The target is NADH oxidase from the Terrabacteria group, and the sequence shown may be only one domain of it.

Target sequence: MGDCATVYDNARKDTSYIALASNAVRTGIVGAYNACGHELEGIGVQGSNGISIYGLHMVSTGLTLEKAKAAGYNAVETGFNDLQKPEFMKHDNYEVAIKIVFDKDSREILGAQMVSRDSAISMGIHMFSLAIQEHVTIEKLALTDLFFLPHFNKPYNYITMAALTAEK

Starting binder, a nanobody, numbered sequentially from its first residue: QVQLQESGGGLVQPGGSLRLSCAASGFTFSRSNMRWYRQAPGEEREFVAFITYDGLTTNYADSVKGRFTISRDNGKNTLYLQMNSLKPEDTAVYFCVAQPSLPTLSWGQGTQVTVSS

Structure prediction before any mutation:
Amino acid sequence: MGDCATVYDNARKDTSYIALASNAVRTGIVGAYNACGHELEGIGVQGSNGISIYGLHMVSTGLTLEKAKAAGYNAVETGFNDLQKPEFMKHDNYEVAIKIVFDKDSREILGAQMVSRDSAISMGIHMFSLAIQEHVTIEKLALTDLFFLPHFNKPYNYITMAALTAEK
Amino acid sequence: QVQLQESGGGLVQPGGSLRLSCAASGFTFSRSNMRWYRQAPGEEREFVAFITYDGLTTNYADSVKGRFTISRDNGKNTLYLQMNSLKPEDTAVYFCVAQPSLPTLSWGQGTQVTVSS
């Protein structure tokens, strides 16, 4: 209890200092879990998974970059960090970090990961689970009609921006 | 269980043509994107061509672009690779590859293509 809570609190602080779009965020959270005797098996593996640690939410589906490479894909990733809502929305407006793994050869999405204090990412990852199941390409994701309303998102939200910045 | 059987390989002179076929079963072929890969002796597997489940989108490695054409017949559950203007560098075992679901790429056994004078 005491040592575990202290380890999680330190990992949370380190995670907040490290950019949310980096592997360091996942590494810090995984390290905290392992130090407390937990096995963090649901993040970065097959299927849709999530964890919430001290108000920081992390969700994933499909393959991580390293697992996709190990499975024989010519895997690459794209990412984006942005506020969930326009900057003028001052309340409940948190940064979201997203990474999308795709196959450079076929352009198909192989996996996705999101980290935010905004719990809405838990529903956003399910869209990626379907996209993987249906062989959606990174280009098709970039062209997907995602609505805009300032209480929910930006006109070019972080999902679209990540897809648009994907390397060719 | 996914089954992929390649055929149509053989020995051909430079500049010649071959058509590879891949008979598919054990999954819904018409909902699976399909690929060709190749592997020369002592080398890693190399991407050749990709086609979407509906046949409307294709992609090719730069080394074969303009010479090779991937196609599919969803009515016969068969994938094809038309190889024209073959070069000695195209000598390899050619593999049919399916991705019916994550995380697994399912590979055929391969068919040998040899381009030699």

Every structure and every binding outcome below was computed from predicted models; nothing was measured in the laboratory.

## Design 1: Arg31Leu

The first swap was in CDR1, the first of the nanobody's three binding loops. It replaced Arg31, long and positively charged, with leucine, which is shorter, uncharged and greasy. What Arg31 touched could not be said, because the starting nanobody had no predicted pose clear enough to trust.

Relative to the incumbent, Arg31Leu was predicted to make a poorer binder of the target, so the starting sequence stayed in place. The new model gave no reliable pose either. Loss of the positive charge may be the reason, but no contact was available to confirm it.

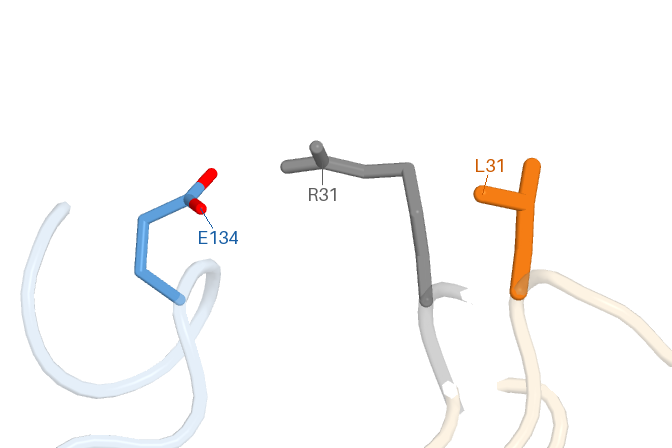
Close-up of Arg31Leu, with the old side chain in gray, the new one in orange and the target's Glu134 in blue. Throughout, dashed lines are the polar contacts of just the one model drawn; some don't hold up in repeat predictions, and the text doesn't count them.

## Design 2: Pro103Thr/Leu105Pro

Two swaps were made together in CDR3, the third binding loop. Pro103, a rigid residue, became threonine, which is polar and more flexible. Two positions along, Leu105 became proline, trading a greasy side chain for a backbone constraint. The contacts of both old residues were unknown, for want of a dependable pose.

The Pro103Thr/Leu105Pro variant was predicted to bind the target less tightly than the incumbent, which was kept. The variant's pose was also unclear. Moving a proline probably changes the shapes the loop can adopt, but the pair was tested as a unit, so neither swap can be blamed alone.

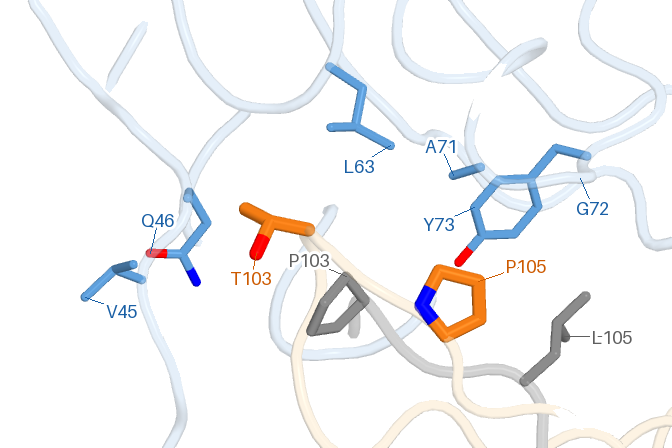
Close-up of Pro103Thr/Leu105Pro with the target's Val45, Gln46, Leu63, Ala71, Gly72 and Tyr73.

## Design 3: Gln99Tyr

Gln99 sits near the start of CDR3. The swap to tyrosine replaced a flexible amide with a larger aromatic ring that still carries a polar hydroxyl. The incumbent's model could not show reliably what Gln99 was touching.

Gln99Tyr: a worse binder, by prediction. The incumbent was unchanged. No trustworthy contacts appeared for Tyr99, so the explanation stays open; the extra bulk of the ring may have been hard to accommodate.

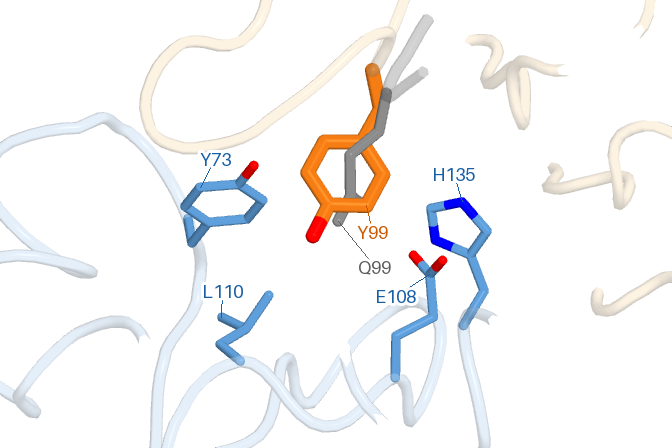
Close-up of Gln99Tyr with the target's Tyr73, Glu108, Leu110 and His135.

## Design 4: Arg35His

Arg35 lies at the end of CDR1. Histidine is shorter, and near neutral pH it is mostly uncharged, whereas arginine is reliably positive. As with the earlier positions, the partners of Arg35 were not known.

Bottom line on Arg35His: poorer predicted binding. Arg35 was retained in the incumbent. The model of the variant offered no contacts to read, but the loss of a dependable positive charge, along with some reach, is a plausible cause.

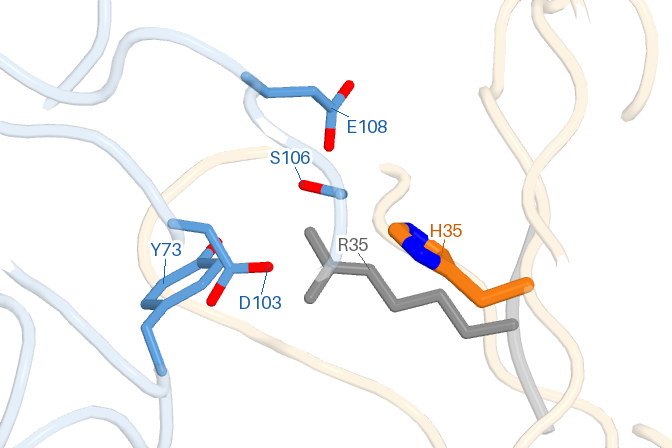
Close-up of Arg35His with the target's Tyr73, Asp103, Ser106 and Glu108.

## Design 5: Asn33Asp

This swap, in the middle of CDR1, was close to a pure test of charge. Asparagine and aspartate are nearly the same size and shape, but aspartate is negative. The surroundings of Asn33 could not be read from the incumbent's model.

Relative to the incumbent, Asn33Asp was predicted to make an equivalent binder of the target. With no gain to bank, the incumbent kept Asn33. Asp33 had no reliable contacts either, so nothing in the model explains why the added charge made so little difference.

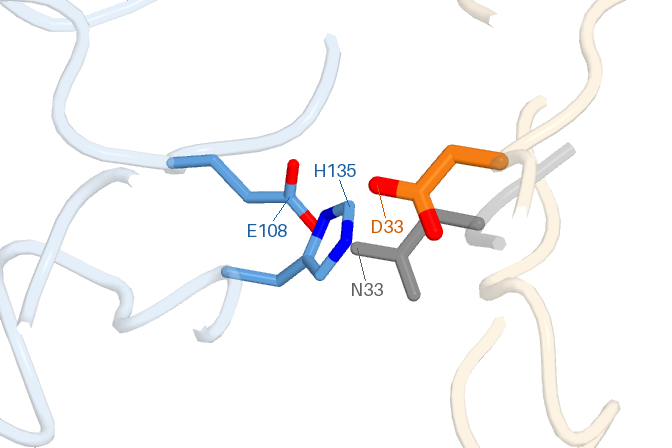
Close-up of Asn33Asp with the target's Glu108 and His135.

## Design 6: Leu105Val

Here Leu105 in CDR3 was changed by itself. Valine is also greasy, but it is smaller and branches closer to the backbone, so the swap kept the chemistry and altered the size and shape. What Leu105 rested against was still uncertain.

The Leu105Val variant was predicted to bind the target less tightly than the incumbent, and leucine stayed. No clear pose emerged for Val105. The result suggests that being greasy is not enough at this position, and that leucine's greater reach may matter.

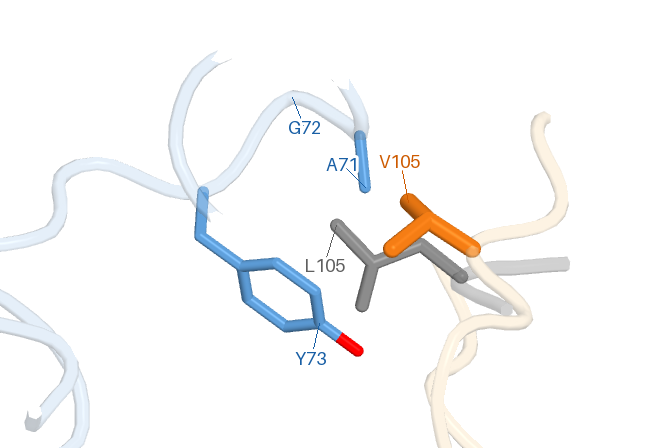
Close-up of Leu105Val with the target's Ala71, Gly72 and Tyr73.

## Design 7: Arg35Leu/Gln99Tyr

This design joined a CDR1 swap to a CDR3 swap. Arg35 became leucine, which removed its charge altogether, and Gln99 became tyrosine, as in Design 3. Neither old residue had contacts that could be relied on.

Arg35Leu/Gln99Tyr: a worse binder, by prediction. Neither swap was carried forward. The new pose was no clearer. Losing the arginine's charge may have contributed, but Gln99Tyr had already ranked worse alone, so this pair does not isolate the effect of Arg35Leu.

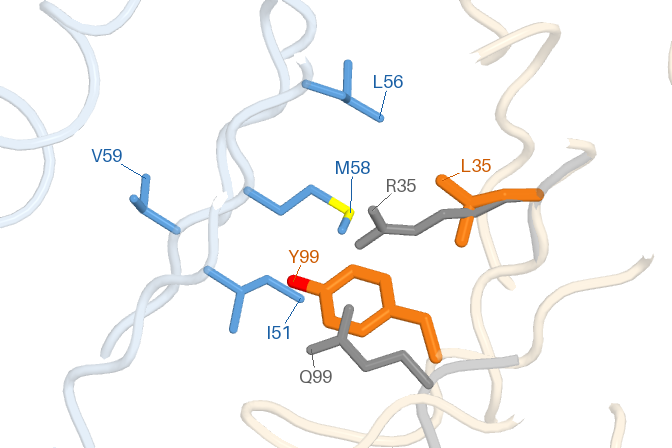
Close-up of Arg35Leu/Gln99Tyr, the old binder laid onto the new pose, with the target's Ile51, Leu56, Met58 and Val59.

## Design 8: Thr57Val/Leu105Pro

Thr57 sits in CDR2, the second binding loop. Valine has nearly the same shape as threonine but lacks its hydroxyl, so it can no longer hydrogen bond through its side chain. Alongside it, Leu105 in CDR3 became proline. The incumbent's model left the contacts of both positions undefined.

Bottom line on Thr57Val/Leu105Pro: poorer predicted binding. The incumbent stood. No readable contacts came with the new residues. The lost hydroxyl and the lost leucine side chain are both possible causes, and the pair cannot separate them.

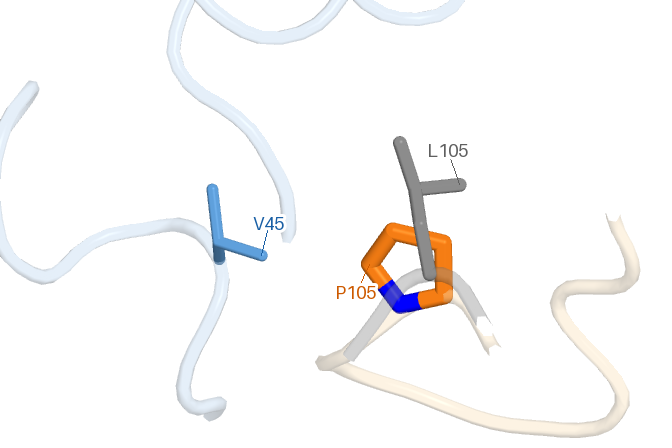
Close-up of the Leu105Pro part of this design, the old binder laid onto the new pose, with the target's Val45.

## Design 9: Arg35Met

Position 35 in CDR1 was tested again, now with methionine alone. Methionine is long and flexible, so it keeps some of arginine's length while dropping the charge. The contacts of Arg35 remained unknown.

Relative to the incumbent, Arg35Met was predicted to make a poorer binder of the target, and the arginine was kept. Met35 had no dependable pose. Since methionine is fairly long, this result points toward charge, rather than length alone, as the feature that mattered.

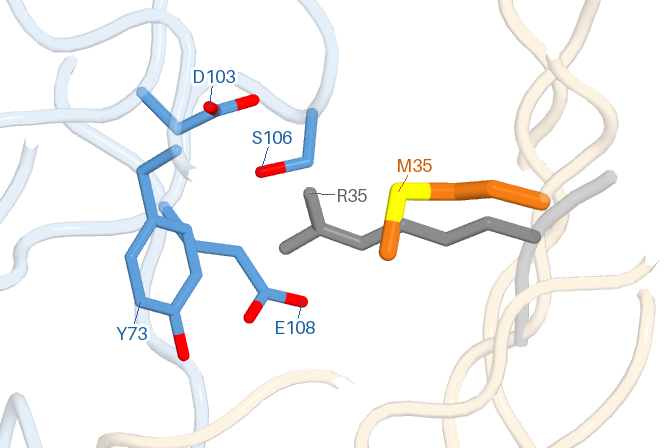
Close-up of Arg35Met with the target's Tyr73, Asp103, Ser106 and Glu108.

## Design 10: Gln99Asn/Ser101Thr

Both swaps in this CDR3 pair were conservative. Gln99 became asparagine, which has the same amide on a shorter arm, and Ser101 became threonine, which keeps the hydroxyl and adds a methyl group. The old contacts of both were unclear.

The Gln99Asn/Ser101Thr variant was predicted to bind the target less tightly than the incumbent, which went forward unaltered. The variant's contacts were just as unclear. Asparagine's shorter reach is one possible reason, though the change at 101 came with it and may have played a part.

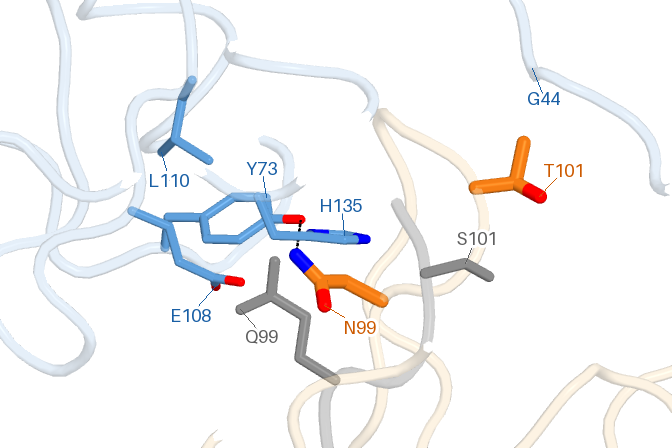
Close-up of Gln99Asn/Ser101Thr with the target's Gly44, Tyr73, Glu108, Leu110 and His135.

## Design 11: Phe50Ser/Leu102Phe

This pair changed two loops in opposite directions. In CDR2, Phe50, large and aromatic, became serine, small and polar. In CDR3, Leu102 became phenylalanine, exchanging a greasy chain for a bigger aromatic one. No contacts could be assigned to either old residue.

Phe50Ser/Leu102Phe: a far better binder, by prediction. It became the new incumbent, with a pose that could now be read. Ser50 made a hydrogen bond to the backbone of the target's Asp105 and sat against Ser106. Phe102 nestled among Gln46, Gly62, Leu63, Leu110 and Ile132. A large aromatic ring suits such a largely greasy patch, but the swaps came together, so the gain cannot be divided between them.

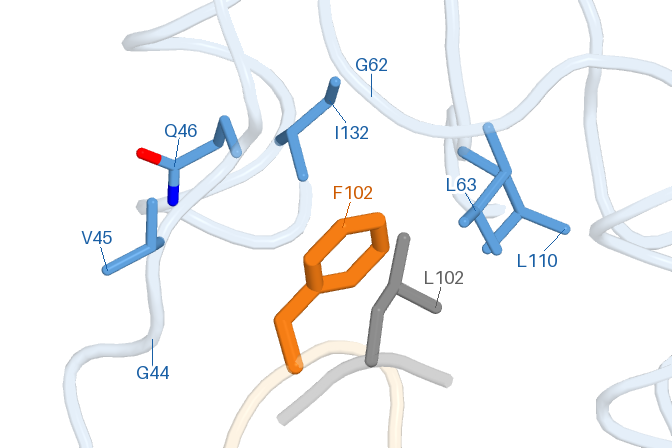
Close-up of the Leu102Phe part of this design, the old binder laid onto the new pose, with the target's Gly44, Val45, Gln46, Gly62, Leu63, Leu110 and Ile132.

## Design 12: Ser32Ile/Pro103Tyr

Ser32 in CDR1 became isoleucine, and Pro103 in CDR3 became tyrosine. In the incumbent, Ser32 had no steady contact with the target. Pro103 lay against the target's Leu63, and its backbone made a hydrogen bond to Tyr73.

Bottom line on Ser32Ile/Pro103Tyr: much poorer predicted binding. The incumbent was kept. The readable pose was gone, and the contacts of Pro103 could no longer be relied on. Tyrosine's bulk may not fit where the compact proline had been, although Ser32Ile could also have contributed.

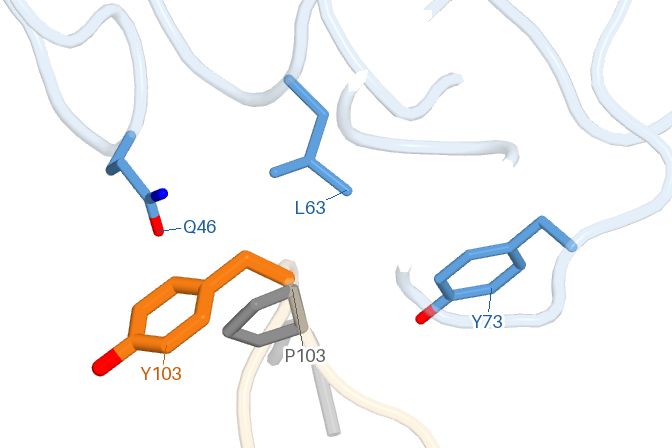
Close-up of the Pro103Tyr part of this design with the target's Gln46, Leu63 and Tyr73.

## Design 13: Tyr53Asp

Tyr53, in CDR2, rested against the target's His135. The swap to aspartate removed a large aromatic ring and put a small, negatively charged side chain in its place.

Relative to the incumbent, Tyr53Asp was predicted to make a better binder of the target, and it was carried forward. Asp53 still sat against His135, so the listed contacts do not account for the gain. A negative charge beside a histidine, which can become positive, may help, but no salt bridge was seen.

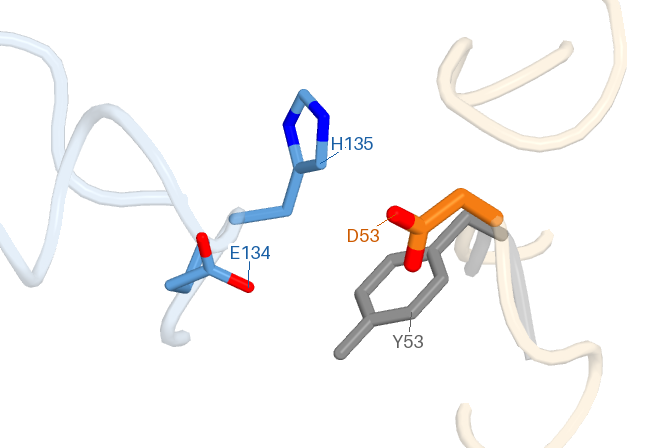
Close-up of Tyr53Asp with the target's Glu134 and His135.

## Design 14: Asn33Ser

Position 33 in CDR1 came up again, this time with a readable pose. Asn33 made a hydrogen bond to the target's Glu108 and sat against His135. Serine is smaller but can still hydrogen bond.

The Asn33Ser variant was predicted to bind the target more tightly than the incumbent, and took its place. Ser33 kept both contacts, while nearby Arg35 lost a hydrogen bond to the target's Ser106. On contacts alone, then, the gain is unexplained; a more compact side chain may simply fit better.

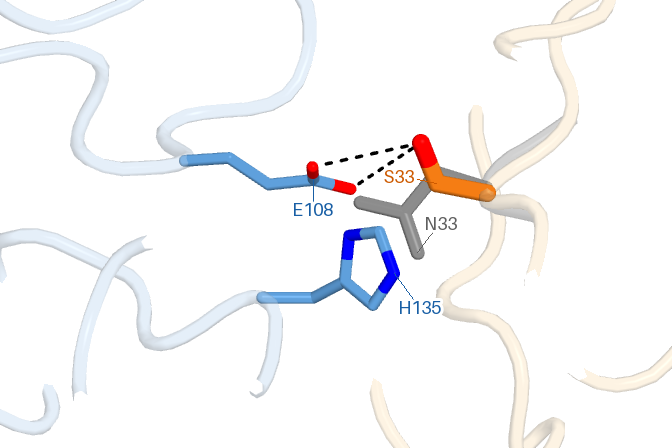
Close-up of Asn33Ser with the target's Glu108 and His135.

## Design 15: Ser50Glu

The serine at position 50 in CDR2 lay against the target's Ser106. Glutamate is considerably larger and brings a negative charge.

Ser50Glu: a far worse binder, by prediction. Ser50 remained in the incumbent. The clear pose was lost, leaving no contacts to read for Glu50. The target has acidic residues close by, Asp105 and Glu108, so repulsion between like charges is a likely cause, perhaps with added bulk.

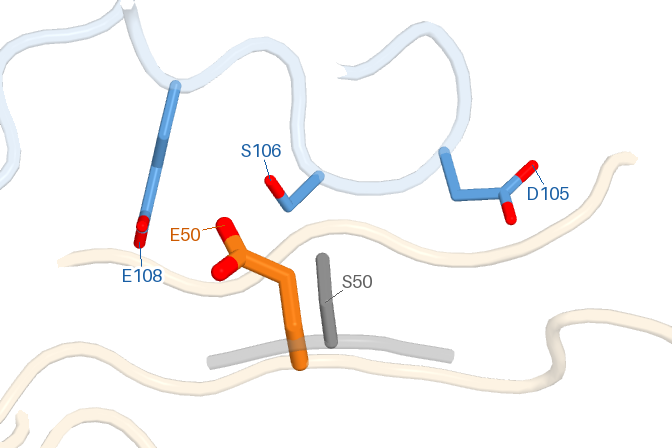
Close-up of Ser50Glu with the target's Asp105, Ser106 and Glu108.

## The final design

The best design overall was the one reached with Asn33Ser. It carries Phe50Ser, Leu102Phe, Tyr53Asp and Asn33Ser, and was predicted to bind far better than the starting nanobody.

Final binder sequence: QVQLQESGGGLVQPGGSLRLSCAASGFTFSRSSMRWYRQAPGEEREFVASITDDGLTTNYADSVKGRFTISRDNGKNTLYLQMNSLKPEDTAVYFCVAQPSFPTLSWGQGTQVTVSS

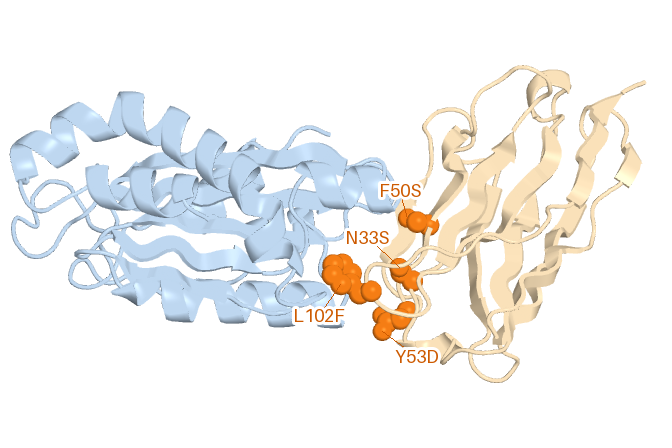
The whole final complex, with the target in pale blue, the binder in pale orange and the side chains that differ from the start as orange spheres.

## What this target wants from a binder

The predictions favor positive charge in CDR1. In the final model, Arg31 forms a salt bridge with the target's Glu134, and Arg35 forms salt bridges with Asp103 and Glu108. Leucine at 31, and histidine or methionine at 35, all ranked worse. Position 33 favors a small polar residue: serine ranked above asparagine, while aspartate had only matched asparagine in the starting background.

In CDR2, a small polar residue is favored at 50, and glutamate there should be avoided. Aspartate is favored over tyrosine at 53, beside His135. Thr57 hydrogen bonds to Lys140, which argues for keeping its hydroxyl, though valine was tried only alongside another swap.

CDR3 supplies the greasy contacts. Phe102 fills a patch formed by Gly62, Leu63, Leu110 and Ile132, though its benefit was never separated from that of Phe50Ser. Leu105 sits against Gly72 and Tyr73, and even valine ranked worse there. Pro103 is best left alone, since both pairs that changed it lost ground. Gln99 hydrogen bonds to Tyr73, and tyrosine in its place ranked worse.

Tyr37, Phe47 and Asn59 also touch Asp105 in the model, but were never varied, so their importance is untested. Overall, the predictions favor arginines facing the target's acids, a large aromatic at 102 and compact polar residues at 33 and 50. They caution against giving up the arginines' charge, trimming Leu105 or placing an acid at 50.